Student: The target is ribonuclease H from Alphaproteobacteria: MTTKVELFTSGACPQNPGPGGWAHLLRKPGKERLRGGKAKHTTNNQMELVAVIKGLELLKSPRIVHIITDSRYIIDGMTCWIAKWKAQNWSLNKSGSKQVKNAELWQKLDALCKIHQITWEWVKGQSGHPDNERVDQEANRYAKAANA

The starting design is a 65-residue minibinder: MSEEEYEEMYRASKILMMKVWDEVGAEALLNNPEVLEEILEEAKKQGLDPEIVRELWETYKEFLQ

Predicted complex (target, then binder):
């Protein structure tokens, strides 16, 4: 039986672009762990992508993963647009002179999502979701540390 | 607006945006800001919330440049 896990994620980049942080809370039955990291030169959406990628990379075998984020960028990219990007070889135009922004990160996330069974949940930021608020605070803590 | 009503409007607004993408393409959307006003007019005709459509537009610009 495939184990179900929850993955809460957040990215932060207050002076976007600039110093940023990412965090995730990976929860299994009876245990959880909050992790994060910083980046000196990044964007908010890059940190959102990295948070999910780093969380999924911790899983050593296929899992049923429920991913919770307040990022419409992540949710809409993965649920609405990624098929179009793949069909167009990650180009925004026929000539290939314009690429989907963050294409390498999107490609990595797509590959990780093929390993697992992913479900997505959007939550409104700062609306009383304690686990979302925990990862948001941790991502901002790393973003502040990156500015040091 | 209730959370359920918001999510239903957000979903309907995504369908509109996907149709626009299919009709004009991503690069044309970037280069023609007046397309947003046409989208907002169509959204109003469908009973959609123009502020939700603006949120979607800003998010989609982040995919494009």
């Amino acid at each position: 039986m495939t184990t179900k896990v929850e993955l809460f994620t957040s990215g932060a980049c207050p002076q976007n672009p600039g110093p940023g942080g990412w965090a995730h809370l990976l929860r299994k039955p009876g245990k959880e762990r909050l992790r994060g990291g910083k980046a000196k030169h990044t964007t908010n959406n890059q940190m959102e992508l990295v948070a999910v990628i780093k969380g999924l990379e911790l899983l050593k075998s296929p899992r049923i993963v429920h991913i919770i984020t307040d990022s419409r960028y992540i949710i809409d990219g993965m649920t609405c647009w990624i098929a179009k990007w793949k069909a167009q070889n990650w180009s925004l135009n026929k000539s290939g002179s314009k690429q989907v922004k963050n294409a390498e990160l999107w490609q990595k996330l797509d590959a990780l999502c093929k390993i697992h069974q992913i479900t997505w949940e959007w939550v409104k930021g700062q609306s009383g979701h304690p686990d979302n608020e925990r990862v948001d605070q941790e991502a901002n803590r790393y973003a502040k540390a990156a500015n040091a | 607006m209730s959370e359920e009503e918001y999510e239903e409007m957000y979903r309907a607004s995504k369908i509109l945006m996907m149709k626009v993408w299919d009709e004009v393409g991503a690069e044309a959307l970037l280069n023609n800001p007046e397309v947003l006003e046409e989208i907002l007019e169509e959204a109003k005709k469908q009973g959609l919330d123009p502020e939700i459509v603006r949120e979607l537009w800003e998010t989609y610009k982040e995919f494009l440049q």

Where do they meet?

Tutor: Binder helices 1 and 4 cover a largely helical patch, where the target's Tyr73, Cys80, Trp81, Trp85 and Trp106 lie alongside its charged Arg72, Asp76 and Lys84. A neighbouring target loop supplies Leu92 and Lys101. All structures and outcomes here are computed predictions, not measurements.

Student: How does W21Y+F63Q alter the way the binder recognises the target?

Tutor: Predicted recognition is about unchanged, so the starting design remains the current lead. In helix 4, Phe63 nestles against the target's Tyr73, Gly77 and three tryptophans, whereas Gln63 keeps only Tyr73. In helix 1, Tyr21 retains target Trp81 and adds Lys84. That and gains elsewhere may offset the loss.

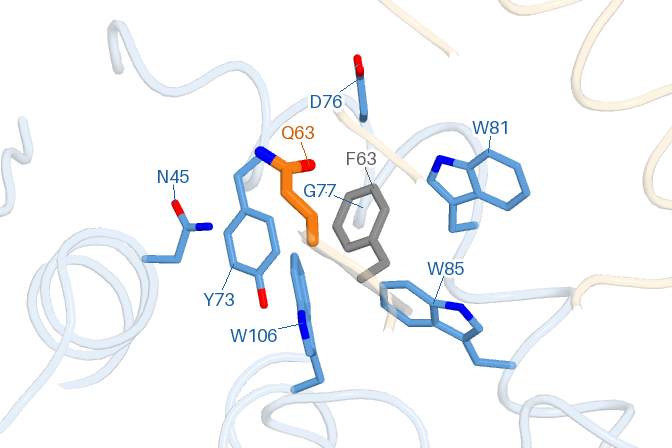
F63Q near target Tyr73, Trp81, Trp85 and Trp106, with the old side chain gray, the new one orange and target residues blue. Dashes in these pictures mark polar contacts in a single prediction; a bond that most other predictions lack is treated as absent in the text.

Student: What is the expected effect of Y10Q+A26R on binding?

Tutor: It is expected to diminish binding greatly. Tyr10 in helix 1 lies against target Arg72 and hydrogen-bonds to Asp76, while Ala26 in helix 2 has no steady contact. The variant cannot be placed reliably, and either replacement could be responsible.

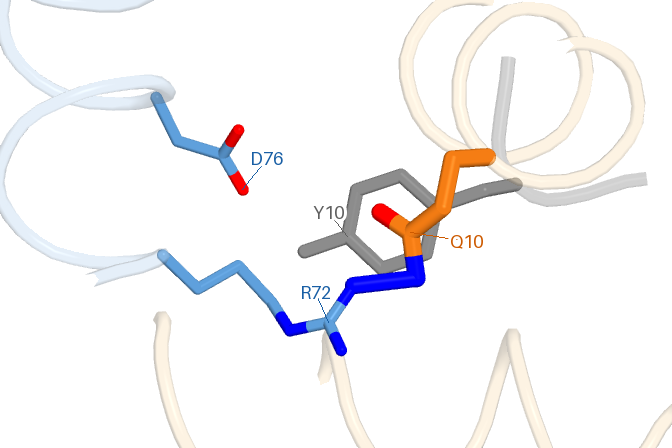
Y10Q beside target Arg72 and Asp76.

Student: Would E8R+E62Q raise or lower binding?

Tutor: Raise it, the predictions say, and this becomes the current lead. Position 8 in helix 1 makes no steady contact either way, and Gln62 in helix 4 keeps glutamate's hydrogen bond to target Asn45 and its packing against Tyr73. Binder Trp21 and Ala26 gain contact with target Leu92. Reduced negative charge may help, but neither replacement can be credited alone.

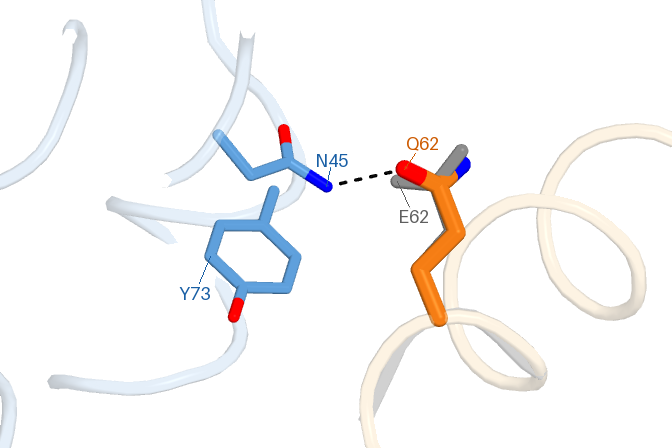
E62Q beside target Asn45 and Tyr73.

Student: Does E27W+Q62I give better affinity than the current lead has?

Tutor: No, far poorer predicted affinity, with no dependable pose. Isoleucine cannot supply Gln62's side-chain hydrogen bond to target Asn45, and tryptophan adds bulk where Glu27 in helix 2 meets target Lys98. Either might matter.

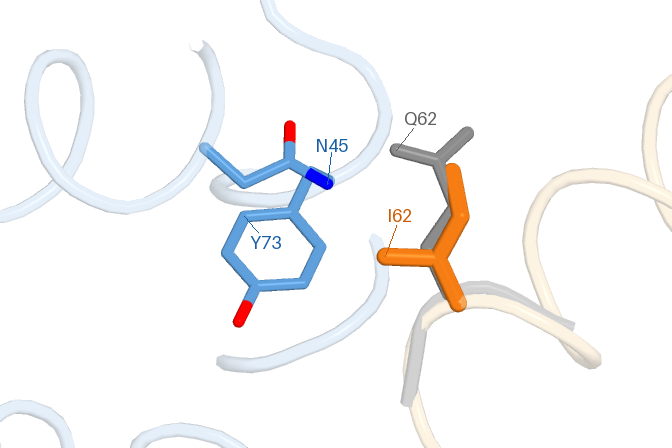
Q62I beside target Asn45 and Tyr73.

Student: How does T59V alter recognition?

Tutor: Modelled recognition improves, and Val59 is carried forward. This helix 4 position trades a hydroxyl for a methyl, keeping target Arg72 and shifting from Tyr73 to Asp76. Binder Tyr60 loses its hold on that aspartate, but Met17, Met18 and Trp21 gain target Trp81, Lys84 and Gln88, respectively. A nonpolar side chain may seat the helices better.

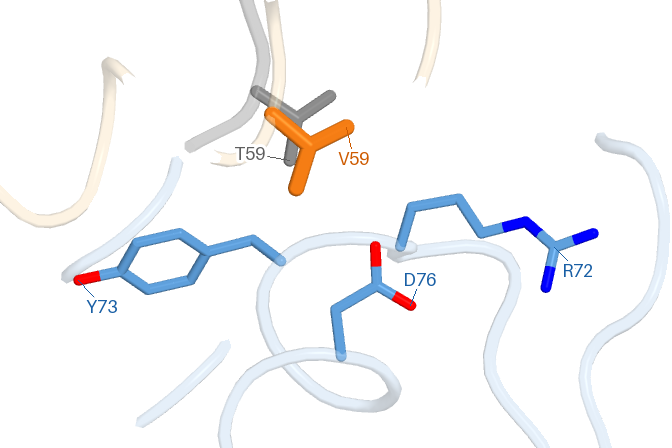
T59V among target Arg72, Tyr73 and Asp76.

Student: What should A26G+Y60F do to binding?

Tutor: Little effect is expected, so neither is kept. Phe60 in helix 4 rests against target Trp81 as tyrosine does. Gly26 gains a backbone hydrogen bond with target Leu92, which alanine only grazes, but binder Glu27 loses its salt bridge to target Lys98. These changes may cancel.

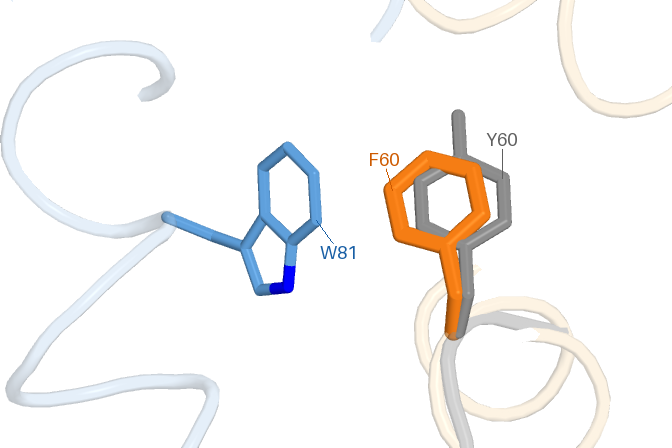
Y60F beside target Trp81.

Student: Relative to the current lead, would L64Y raise or lower binding?

Tutor: It is predicted to raise it, and Tyr64 stays. Leucine at this end of helix 4 contacts only target Leu92. Tyrosine keeps that, reaches target Val100 and hydrogen-bonds to Trp85, so a ring with a polar tip appears to suit this spot. Binder Glu27 and Leu30 also settle against Leu92.

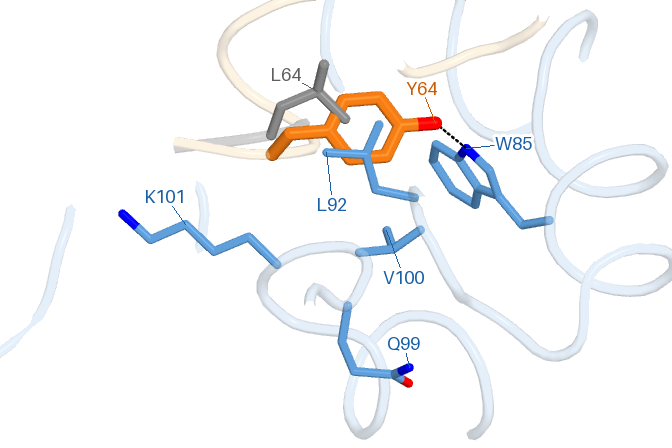
L64Y among target Trp85, Leu92 and Val100.

Student: Does M18S give better affinity?

Tutor: No, much poorer computed affinity. Met18 in helix 1 spans target Cys80, Trp81 and Lys84. Small, polar serine may leave that patch uncovered in this design, though the variant's placement is too uncertain to tell.

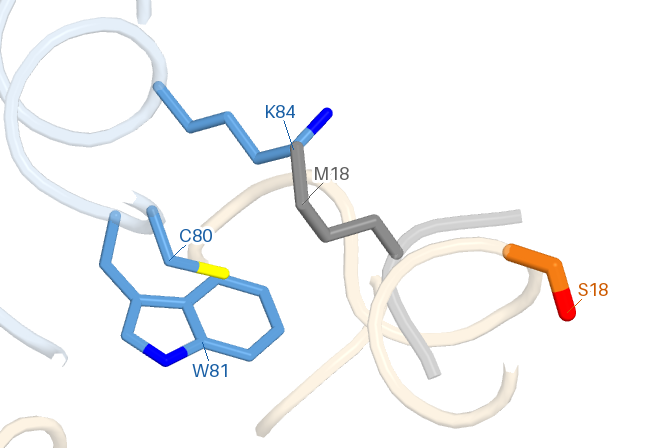
M18S overlaid on the earlier design's pose, near target Cys80, Trp81 and Lys84.

Student: How does Q65F affect recognition?

Tutor: Predicted recognition worsens. The binder's terminal Gln65 hydrogen-bonds through its backbone to target Lys101, which phenylalanine merely brushes. Helix 4 gains contacts elsewhere while helix 1 loses some with target Asp76, Thr79 and Trp81, suggesting an unhelpful shift.

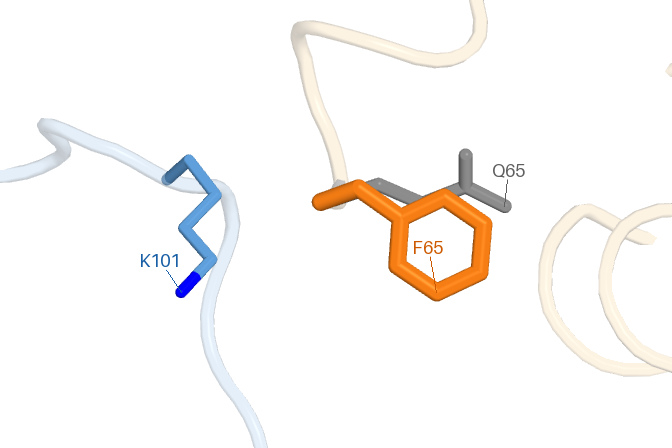
Q65F beside target Lys101.

Student: In short, what is the expected effect of E7D+Y10I?

Tutor: Essentially none is expected, and the current lead stands. In helix 1, the shorter Asp7 loses Glu7's salt bridge to target Arg72 and contact with Trp122. Ile10 keeps target Arg72 but loses Asp76. New packing by binder Leu56 and Val59 may compensate, though the contacts don't fully explain the tie.

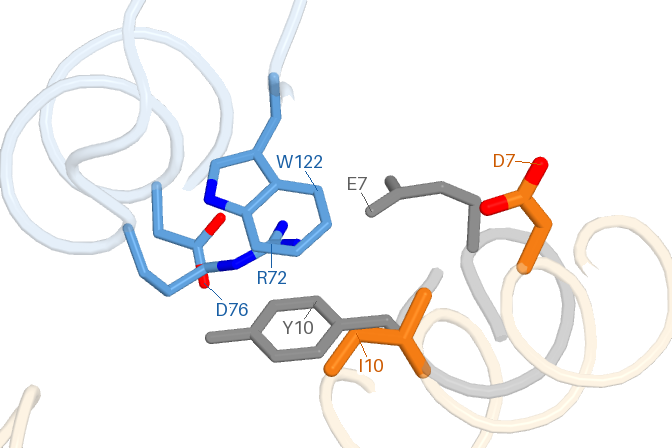
E7D+Y10I near target Arg72, Asp76 and Trp122.

Student: Would K14L+M18S raise or lower binding?

Tutor: Raise it, by prediction, and both join the current lead. Lys14 in helix 1 gives up a salt bridge to target Asp76 and a hydrogen bond to Thr79, while Leu14 packs against target Asp76, Cys80 and Trp81. Ser18 hydrogen-bonds to target Lys84. Since M18S alone fares so badly, leucine plausibly takes over methionine's job of covering the nonpolar patch.

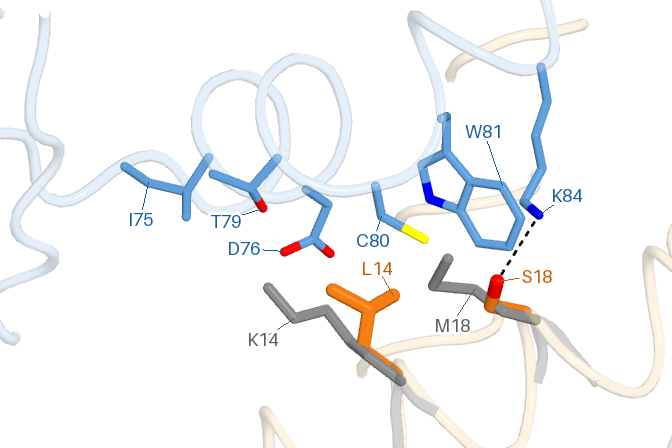
K14L+M18S near target Asp76, Cys80, Trp81 and Lys84.

Student: Does E3D+W21F improve affinity?

Tutor: No, predicted affinity is about equal, so neither is kept. Phe21 preserves tryptophan's contacts with target Trp81, Lys84 and Gln88. Early in helix 1, Asp3 loses Glu3's contacts with target Trp122, Lys124 and His129, which may therefore contribute little.

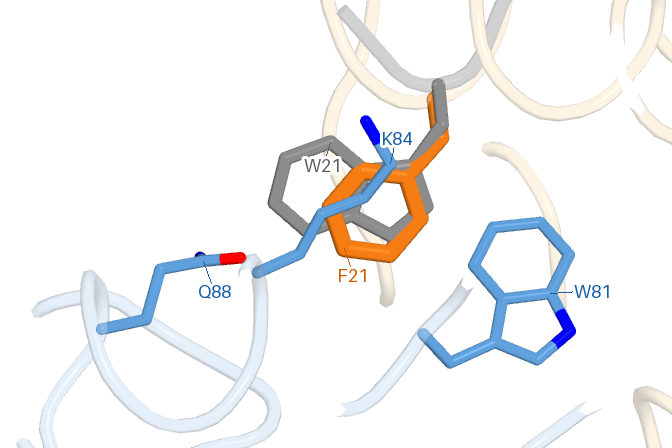
W21F among target Trp81, Lys84 and Gln88.

Student: How does I15A+Q65F alter recognition?

Tutor: Modelled recognition is about the same, leaving the current lead in place. Neither residue at position 15 in helix 1 steadily touches the target. Phe65 here retains the backbone bond to target Lys101, perhaps explaining why it is tolerated this time.

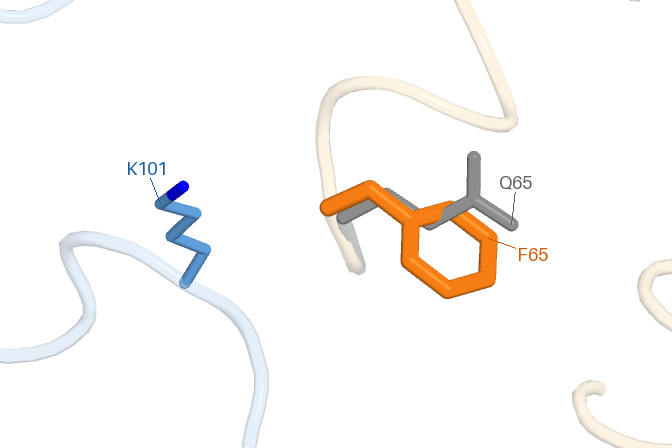
Q65F beside target Lys101.

Student: What effect is expected from Q65M?

Tutor: It is expected to diminish binding sharply. The backbone bond to target Lys101 survives, and the only loss is binder Leu30's contact with target Leu92. The contacts don't explain so large a drop.

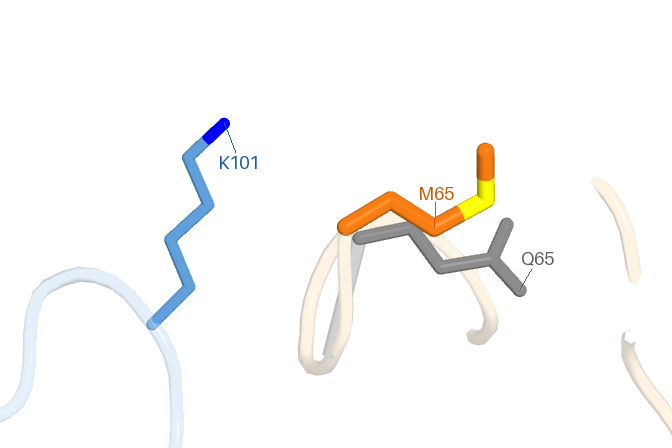
Q65M beside target Lys101.

Student: Would Y64W raise or lower binding?

Tutor: Lower it greatly, according to the prediction, which yields no trustworthy pose. Tryptophan is bulkier and lacks tyrosine's hydroxyl, so it may neither fit against target Leu92 and Val100 nor preserve the bond to Trp85.

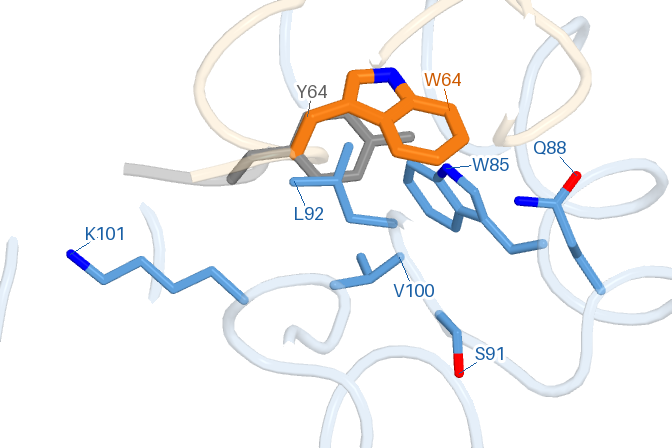
Y64W overlaid on the earlier design's pose, near target Trp85, Leu92 and Val100.

Student: Does Y60R give better affinity?

Tutor: No, poorer predicted affinity. Tyr60 leans on target Trp81, whereas arginine finds no steady partner, and helix 2 loses contact with target Leu92. Given the earlier tolerance of phenylalanine, the ring is probably what counts.

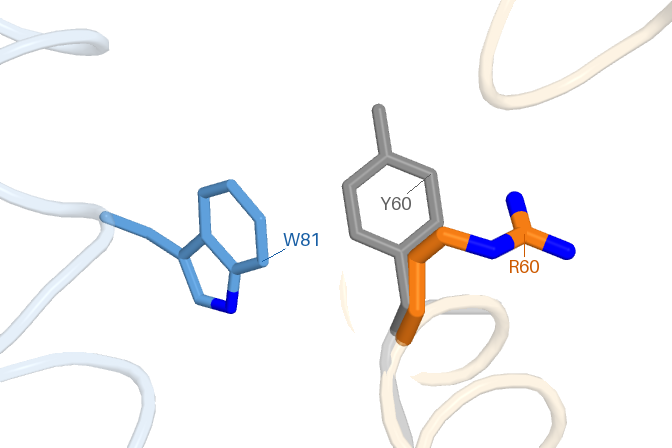
Y60R beside target Trp81.

Student: How does Y10F+Y64I alter recognition?

Tutor: Predicted recognition worsens greatly. Phe10 leaves target Arg72 and Asp76 for Cys80. Ile64 keeps target Leu92 but loses Val100 and Trp85, and helix 2 again loses Leu92. Each replacement removes a hydrogen bond, so the blame cannot be assigned to just one.

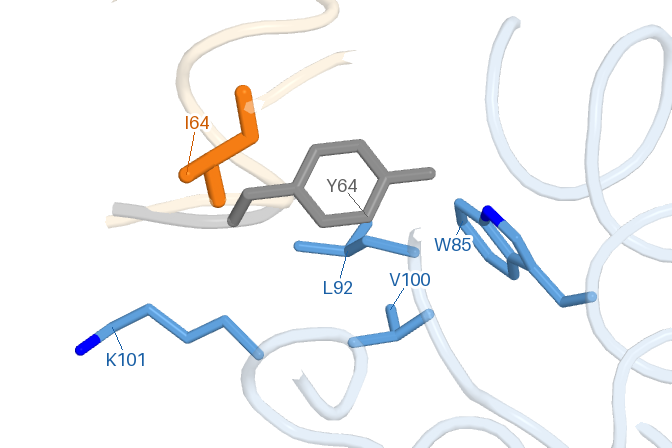
Y64I among target Trp85, Leu92 and Val100.

Student: Which design comes out best overall?

Tutor: The one carrying E8R+K14L+M18S+T59V+E62Q+L64Y, predicted to bind far better than the start, with a confidently modelled interface: MSEEEYERMYRASLILMSKVWDEVGAEALLNNPEVLEEILEEAKKQGLDPEIVRELWEVYKQFYQ

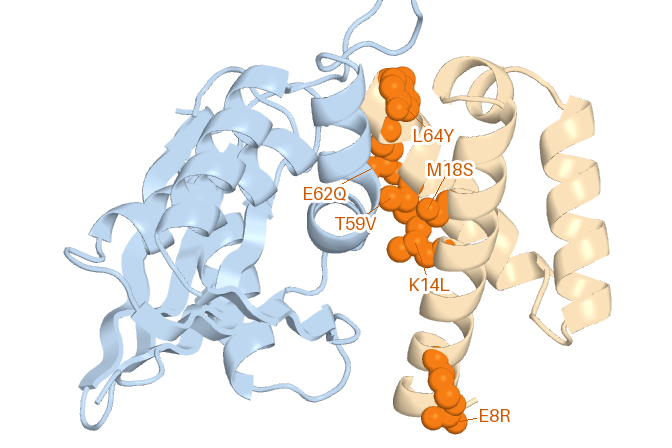
The final complex, with the target pale blue, the binder pale orange and side chains that differ from the start as orange spheres.

Student: What does this target want from a binder?

Tutor: The predictions favor nonpolar cover around target Trp81, supplied by binder Leu14, Met17 and rings at 21, 60 and 63. They favor valine at binder position 59, and tyrosine at 64 to combine loop packing with a hydrogen bond to target Trp85. Around this core, binder Glu7, Tyr10, Asp22 and Gln62 make polar contacts with target Arg72, Asp76, Lys84 and Asn45, respectively, although paired replacements involving binder positions 7, 10 and 63 can be tolerated.

They argue against serine at binder position 18 without leucine at 14, arginine at 60, tryptophan at 64 and methionine at 65. Above all, they favor keeping the target's Cys80 and Trp81 covered, even at the price of a salt bridge.